User: The target is a DUF2493 domain-containing protein from Treponema, possibly just one domain of it.

Target sequence: MAKLLVCGSRSITDSAWIFSQIEQYISEKNLEMSSLVIIEGGAKGVDSVAGNWAQSHGVTVEVHNADWARYGRGAGIRRNEEMVAAADFVLVLWDGSSRGTKNDIDLCRRNFKTFKVVKKLS

Starting minibinder, 64 residues: DSRLEEKKKAKRVIKKIKEIFAKSKGMSSDEVYQKIAELVQKENVSKSLMKIVGKLYEKWVAEQ

Co-folded model of the target and the binder:
């Protein structure tokens, strides 16, 4: 069962584009829809749209919400570390500037994950 | 003992990374990255060993 993390900038809200990037990466990696799990972080933008994509295609969603009560300001970083560790593949949809998404890219590199970064040209 | 097994894993992983570098002529940095990524996943490399792996890869990239 393959786990695909989809993460990205909150500024990216074009659902059709996000759906097309998810479908393209699934095809590129020859992932089986019937055994695929989408991991997303519960944020607005890319995260929410990825969850919507999964639901509309009968794909299991694994949502990792930040534990703000336990970790405070570090909760987002810890949640992102958890998601990257759990993922087999990572798709990053980036506006080119958001720091949260840059942190995800750095985590993927540091952990030698198989990942793809797509910058959205407006 | 888990500490002994972790030390054996570290030696094995570092040896295999050096073998990847030795066979890397004509490979892009992305291709070498992918071979390291496959090794890291197969060996279930710890966070501490991952830092060492990262330093080895960065050094190799700088030498290309």
């Amino acid at each position: 069962m393959a786990k695909l993390l989809v993460c990205g900038s909150r500024s990216i809200t074009d659902s059709a584009w996000i759906f097309s990037q998810i479908e393209q990466y699934i095809s590129e990696k020859n992932l089986e829809m019937s055994s695929l799990v989408i991991i997303e972080g519960g944020a607005k933008g890319v995260d929410s749209v990825a969850g919507n994509w999964a639901q509309s295609h009968g794909v299991t969603v694994e949502v990792h919400n930040a534990d703000w009560a336990r970790y405070g300001r570090g909760a987002g970083i810890r949640r992102n570390e958890e998601m990257v560790a759990a993922a087999d593949f990572v798709l990053v949809l980036w506006d080119g500037s958001s720091r949260g998404t840059k942190n995800d890219i750095d985590l993927c590199r540091r952990n030698f994950k198989t990942f793809k970064v797509v910058k959205k040209l407006s | 003992d888990s500490r002994l097994e972790e030390k054996k894993k570290a030696k094995r992983v570092i040896k295999k990374i050096k073998e990847i570098f030795a066979k890397s002529k004509g490979m892009s940095s992305d291709e070498v990255y992918q071979k390291i990524a496959e090794l890291v996943q197969k060996e279930n490399v710890s966070k501490s060993l991952m830092k060492i792996v990262g330093k080895l890869y960065e050094k190799w990239v700088a030498e290309q």

What site does the binder address?

Model: It sits where a target helix, carrying Cys108 to Asn111, runs into a loop and then a strand at Phe115. The loop's Phe112 is surrounded by Tyr33, Ile36, Ala37 and Val40 from binder helix 2, and Val53 and Tyr57 from binder helix 3. All structures and changes in binding discussed here are computed by a model, not measured.

User: Round 1 is Y33H/Q34E. What happens?

Model: Binder Tyr33 hydrogen-bonds to the target backbone at Cys108 and Lys113 and lies against Arg109, Phe112 and Phe115, while Gln34 has no lasting contact. The pair is expected to help greatly and becomes the current lead. His33 keeps that packing but bonds to the backbone of Arg109, and Glu34 forms a salt bridge with target Lys29. Binder Ala37 also reaches Lys113, and Met50 reaches Phe112. A closer fit and the new charge pair may both contribute.

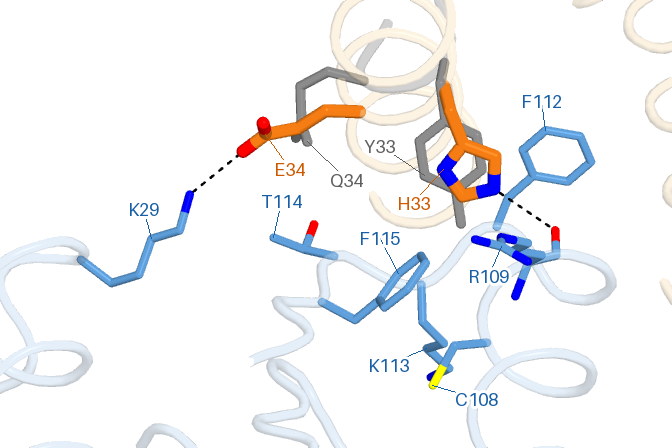
Y33H/Q34E near target Lys29, Arg109, Phe112 and Phe115, with old side chains gray, new ones orange and target residues blue. Each close-up shows one of several predicted models, with close polar atoms joined by dashes; the description keeps to bonds found in a majority of the models.

User: And G54R/Y57L, on helix 3?

Model: Gly54 grazes target Phe112, and Tyr57 rests against it. These mutations are expected to hurt badly. Leu57 still meets the ring, and Arg54 lies along target Arg110 and Phe112, bonding to the Arg110 backbone. That brings positive charges together, so repulsion may outweigh the added contact, as may the loss of the tyrosine ring.

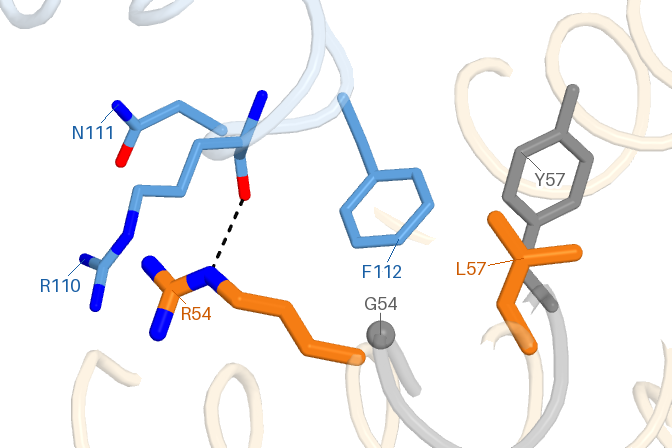
G54R/Y57L beside target Arg110, Asn111 and Phe112.

User: What does E38I/Q41K do?

Model: On helix 2, Glu38 has no regular partner, and Gln41 hydrogen-bonds to target Asp88. The change is expected to help, and both mutations join the current lead. Lys41 makes a salt bridge with Asp88, a plausible source of the gain. Ile38 stays clear of the target, though its contribution cannot be separated out.

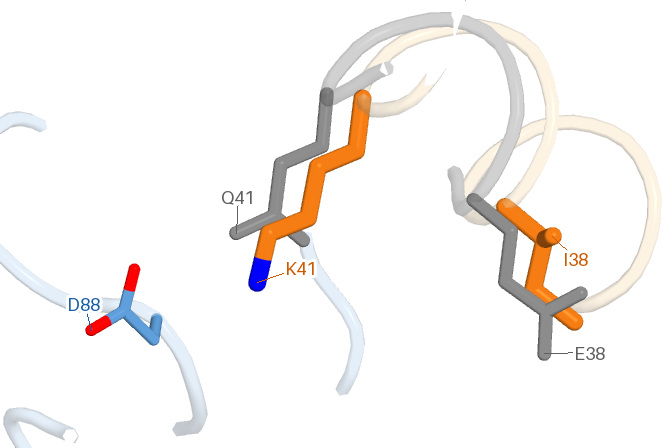
E38I/Q41K with target Asp88.

User: Round 4 tries E34D/V40L/K41F.

Model: Glu34 and Lys41 pair with target Lys29 and Asp88, while Val40 leans on Phe112. This is expected to hurt severely, and the binder can no longer be placed with confidence. Possibly the shorter aspartate reaches poorly or leucine crowds the ring; phenylalanine also has no charge to offer Asp88.

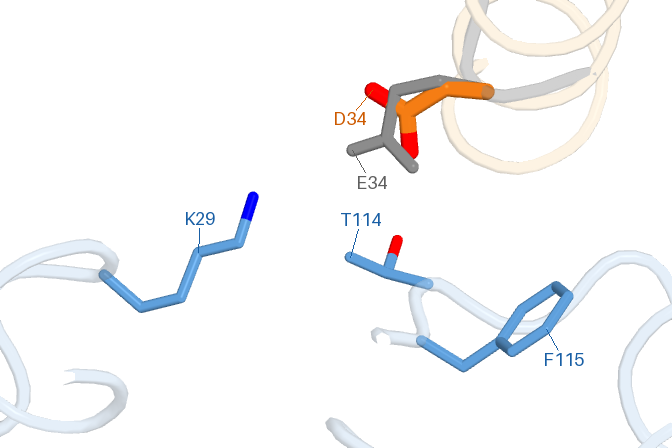
E34D laid onto the earlier design's pose, near target Lys29, Thr114 and Phe115.

User: How about H33Y/V53A?

Model: His33 bonds to the target backbone at Arg109, and Val53 contacts Phe112 from helix 3. Together the mutations are expected to hurt a great deal. Tyr33 returns to the backbone of Cys108 and Lys113, and the salt bridges to Lys29 and Asp88 disappear, although binder Glu58 gains one with target Arg110. Tyrosine may seat helix 2 differently, but the smaller Ala53 could share the blame.

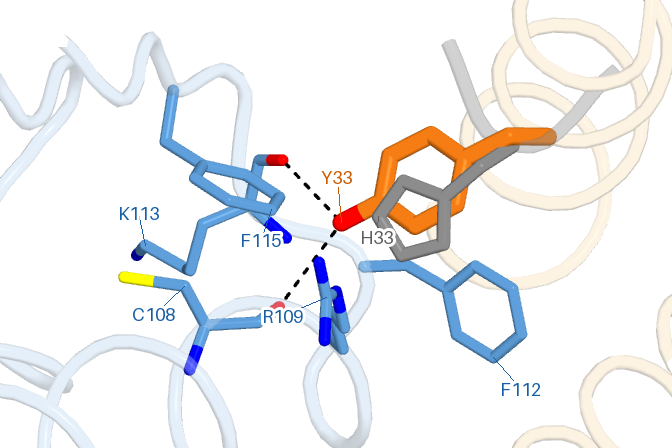
H33Y among target Cys108, Arg109, Phe112, Lys113 and Phe115.

User: What comes of K41P/V53F?

Model: Lys41 pairs with target Asp88, and Val53 sits against Phe112. Replacing them this way is expected to hurt heavily, with no reliable arrangement of the complex. Proline removes the charge and tends to disrupt helices, and phenylalanine may be too bulky at position 53.

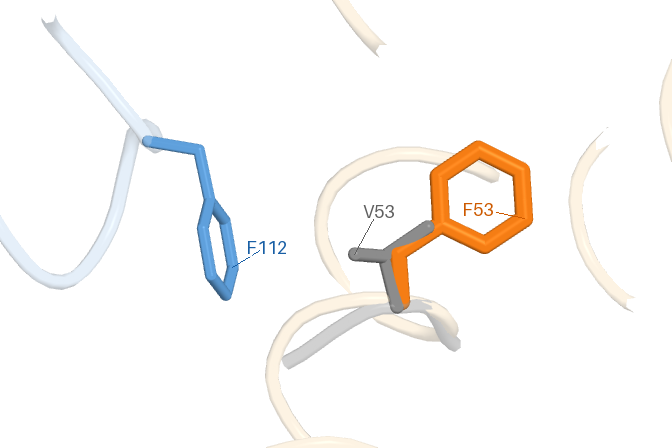
V53F overlaid on the earlier design's pose, beside target Phe112.

User: Round 7 brings H33N/I36F/G54A.

Model: His33 lies against target Arg109, Phe112 and Phe115; Ile36 presses on Phe112, which Gly54 only brushes. The set is expected to hurt greatly. Asn33 preserves the backbone bond to Arg109 but misses Phe115, Phe36 stays on Phe112, and Ala54 skims Arg110 and Phe112. The Lys29 and Asp88 salt bridges go, as does binder Met50's contact with Asn111. Keeping that hydrogen bond is apparently not enough when the shapes around it change.

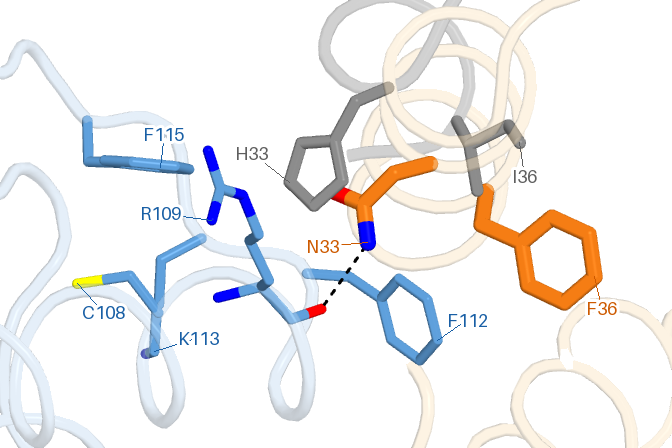
H33N/I36F facing target Arg109, Phe112 and Phe115.

User: What about A37V/M50V/V53I?

Model: All three original residues touch target Phe112, with Ala37 also meeting Lys113 and Met50 meeting Asn111. This combination is expected to hurt. Val37 and Ile53 contact only Phe112, and Val50 only Asn111. Binder His33 loses Phe115, and the bridges to Lys29 and Asp88 break. The altered bulk around the ring may push helix 2 out of position.

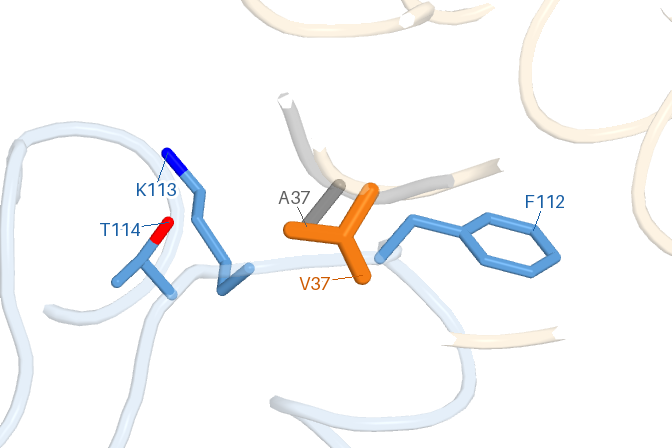
A37V next to target Phe112, Lys113 and Thr114.

User: And S48A/V53L/G54F?

Model: On helix 3, Ser48 has no consistent contact, Val53 rests on target Phe112, and Gly54 hardly reaches it. The trio is expected to help and is carried into the current lead. Phe54 spreads across target Arg109, Arg110 and Phe112, while Leu53 only grazes Phe112 and Ala48 makes no steady contact. An uncharged aromatic face suits both arginines and another ring, so Phe54 is the likeliest contributor, though it is not tested alone.

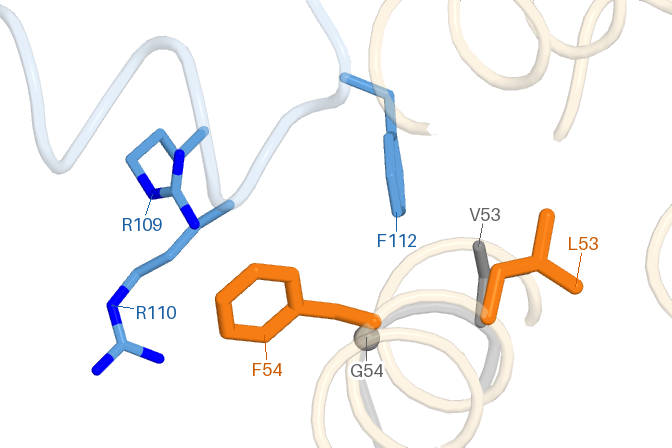
V53L/G54F with target Arg109, Arg110 and Phe112.

User: Round 10 is D30E/Y57M.

Model: Asp30, on helix 2, has no steady partner, and Tyr57 flanks target Phe112. This is expected to make essentially no difference, so the current lead stands. Glu30 remains unengaged, Met57 keeps the Phe112 contact, and Leu53 settles against that ring. Binder His33 switches its backbone bond from Arg109 to Lys113. Methionine seems able to supply much the same nonpolar surface as tyrosine here.

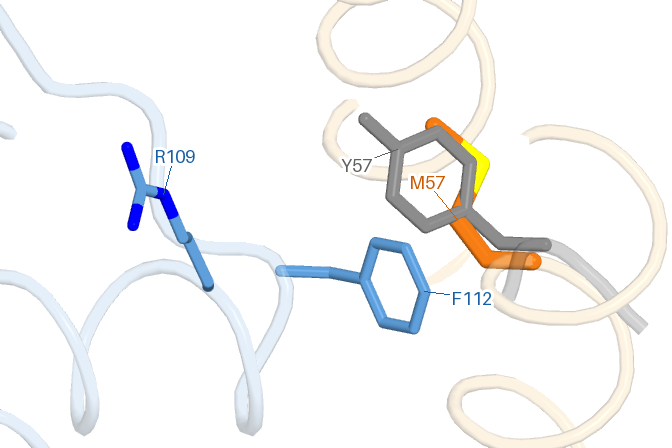
Y57M near target Arg109 and Phe112.

User: How does E34L/I36V/K41A fare?

Model: Glu34 pairs with target Lys29 and Ile36 contacts Phe112, while in the current lead Lys41 only brushes Asp88. The mutations are expected to hurt. Leu34 just skims target Thr114, Val36 stays on Phe112, and Ala41 has no partner. Losing the Lys29 salt bridge is a reasonable explanation, though the smaller side chains at 36 and 41 may add to it.

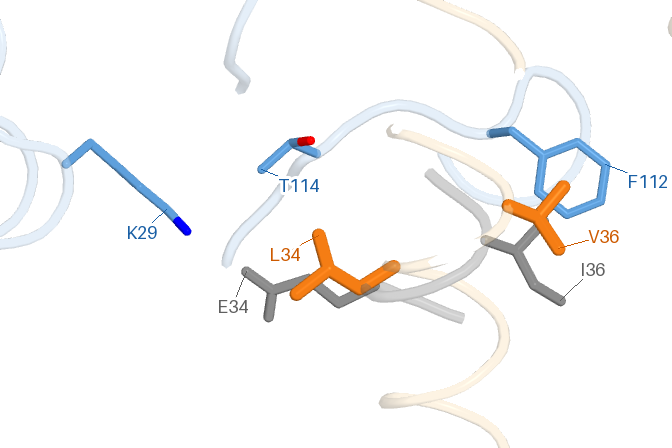
E34L/I36V with target Lys29, Phe112 and Thr114.

User: What happens with A37L/F54K?

Model: Ala37 sits against target Phe112, and Phe54 covers Arg109, Arg110 and Phe112. This pair is expected to hurt badly, and the model finds no trustworthy placement. Lysine would trade an aromatic face for positive charge beside the arginines, and leucine may not fit where alanine does.

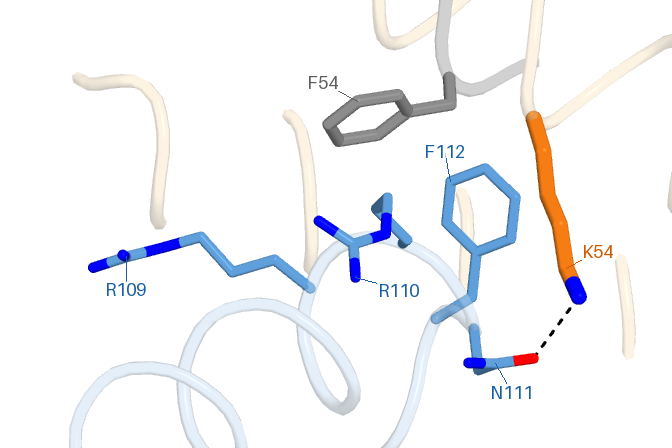
F54K beside target Arg109, Arg110, Asn111 and Phe112.

User: Round 13 tries I36M/Y57R.

Model: Ile36 and Tyr57 meet target Phe112 from different helices. The swap is expected to hurt. Met36 holds its contact, but Arg57 scarcely reaches the ring. Binder Leu53 closes on Phe112, and His33 moves its bond from Arg109 to Lys113. Those same shifts accompany the neutral result of round 10, so a likelier cause is placing a charge where nonpolar surface is useful, although Met36 may matter too.

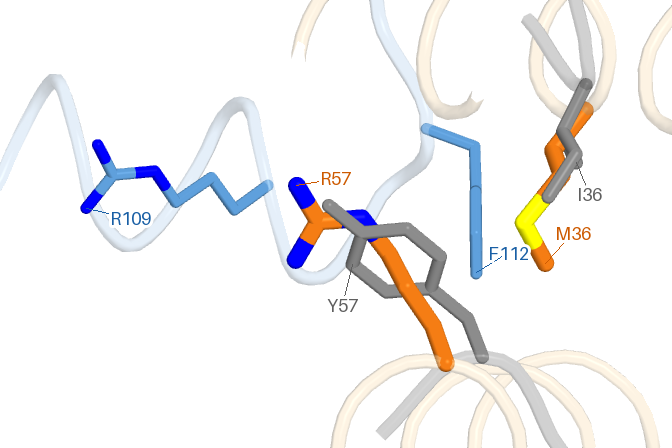
I36M/Y57R around target Arg109 and Phe112.

User: And A37K/K41R/F54L?

Model: Ala37 touches target Phe112, Lys41 grazes Asp88, and Phe54 spans Arg109, Arg110 and Phe112. These changes are expected to hurt severely, leaving the binding geometry uncertain. Lysine may be too long and polar for position 37, and leucine lacks the broad, flat face of phenylalanine.

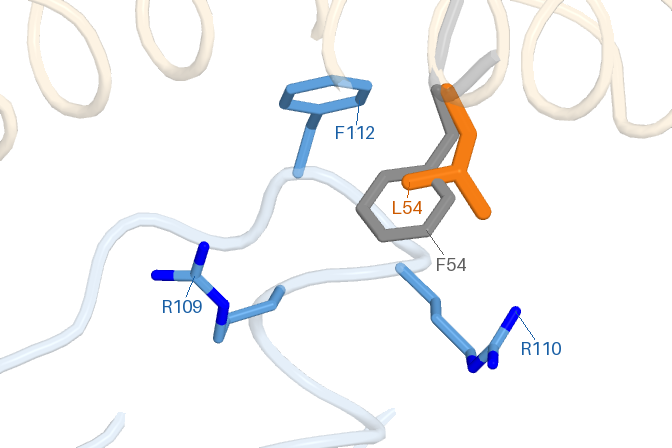
F54L superimposed on the earlier design's pose, near target Arg109, Arg110 and Phe112.

User: What about A37L/V40T/F54V?

Model: Ala37, Val40 and Phe54 all line the space around target Phe112, with Phe54 extending to the arginines. The variant is expected to hurt greatly, and its contacts cannot be reliably read. Crowding at 37, a hydroxyl at 40 and a shorter reach at 54 could each spoil the fit.

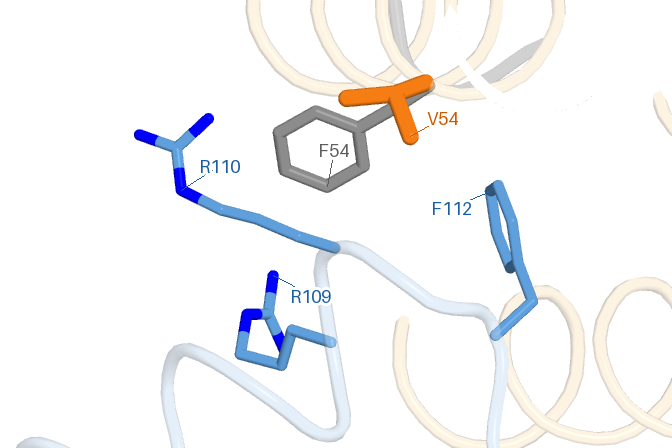
F54V laid onto the earlier design's pose, with target Arg109, Arg110 and Phe112.

User: Round 16 is V40A/M50D/Y57M.

Model: Val40, Met50 and Tyr57 contact target Phe112, and Met50 also lies on Asn111. This is expected to hurt a great deal, and no convincing complex emerges. Since Met57 is tolerated in round 10, suspicion falls on the others: alanine may leave a gap, and aspartate would put a charge against a nonpolar ring.

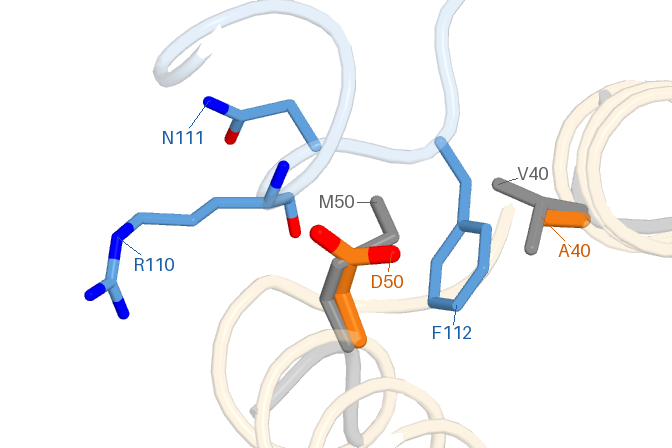
V40A/M50D overlaid on the earlier design's pose, by target Arg110, Asn111 and Phe112.

User: What does A37M/K41H/Y57Q do?

Model: Ala37 and Tyr57 rest on target Phe112, while Lys41 lightly touches Asp88. The three mutations are expected to hurt heavily. Met37 and Leu53 contact Phe112 and His41 bonds to its backbone, but Gln57 only skims it and Arg109. Binder His33 loses its Arg109 bond and Phe115 contact, and Glu34 loses Lys29. Extra bulk at 37 may lever that part of helix 2 away.

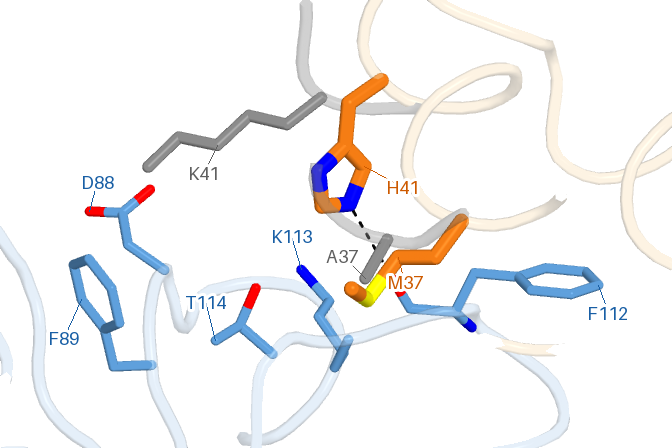
A37M/K41H near target Asp88, Phe112, Lys113 and Thr114.

User: And K41A/L53K?

Model: Lys41 and Leu53 make only glancing contact, with target Asp88 and Phe112 respectively. The pair is expected to hurt badly. Ala41 has no steady contact, and Lys53 still grazes Phe112. These small contact changes do not explain so large an effect.

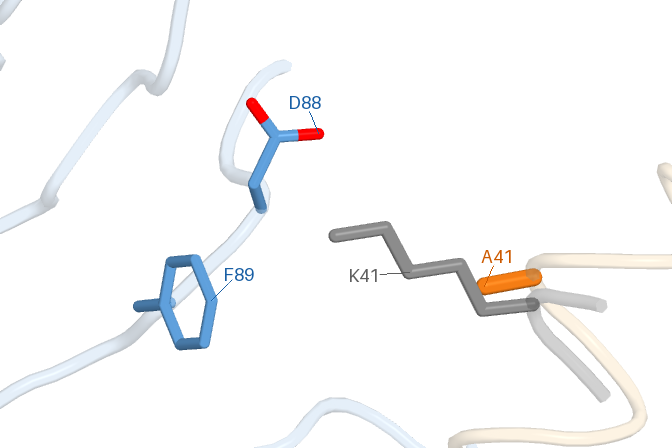
K41A with target Asp88 and Phe89.

User: Which design comes out best overall?

Model: The one from round 9, carrying Y33H/Q34E/E38I/Q41K/S48A/V53L/G54F. It is predicted to bind far better than the start, with a confidently modelled interface.

Final sequence: DSRLEEKKKAKRVIKKIKEIFAKSKGMSSDEVHEKIAILVKKENVSKALMKILFKLYEKWVAEQ

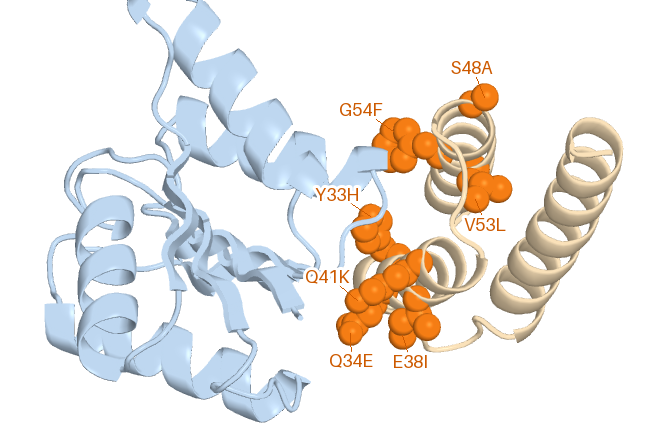
The whole final complex, with the target pale blue, the binder pale orange and side chains that differ from the start as orange spheres.

User: What does this target want from a binder?

Model: The predictions favor a nonpolar pocket for target Phe112, built from binder Ile36, a small Ala37, Val40, Met50 and Tyr57, where methionine also appears acceptable. An aromatic Phe54 extends that surface over target Arg109 and Arg110. At the rim, they favor His33, which combines a backbone hydrogen bond with packing against Phe115, and Glu34 opposite target Lys29. Lys41 near target Asp88 is also favored, although that contact is faint in the final design.

They disfavor variants with larger residues at 37, positive charge at 54, proline in helix 2, or charged and polar groups at 40, 50, 53 and 57. Because the mutations come in groups, each single-position preference remains an inference.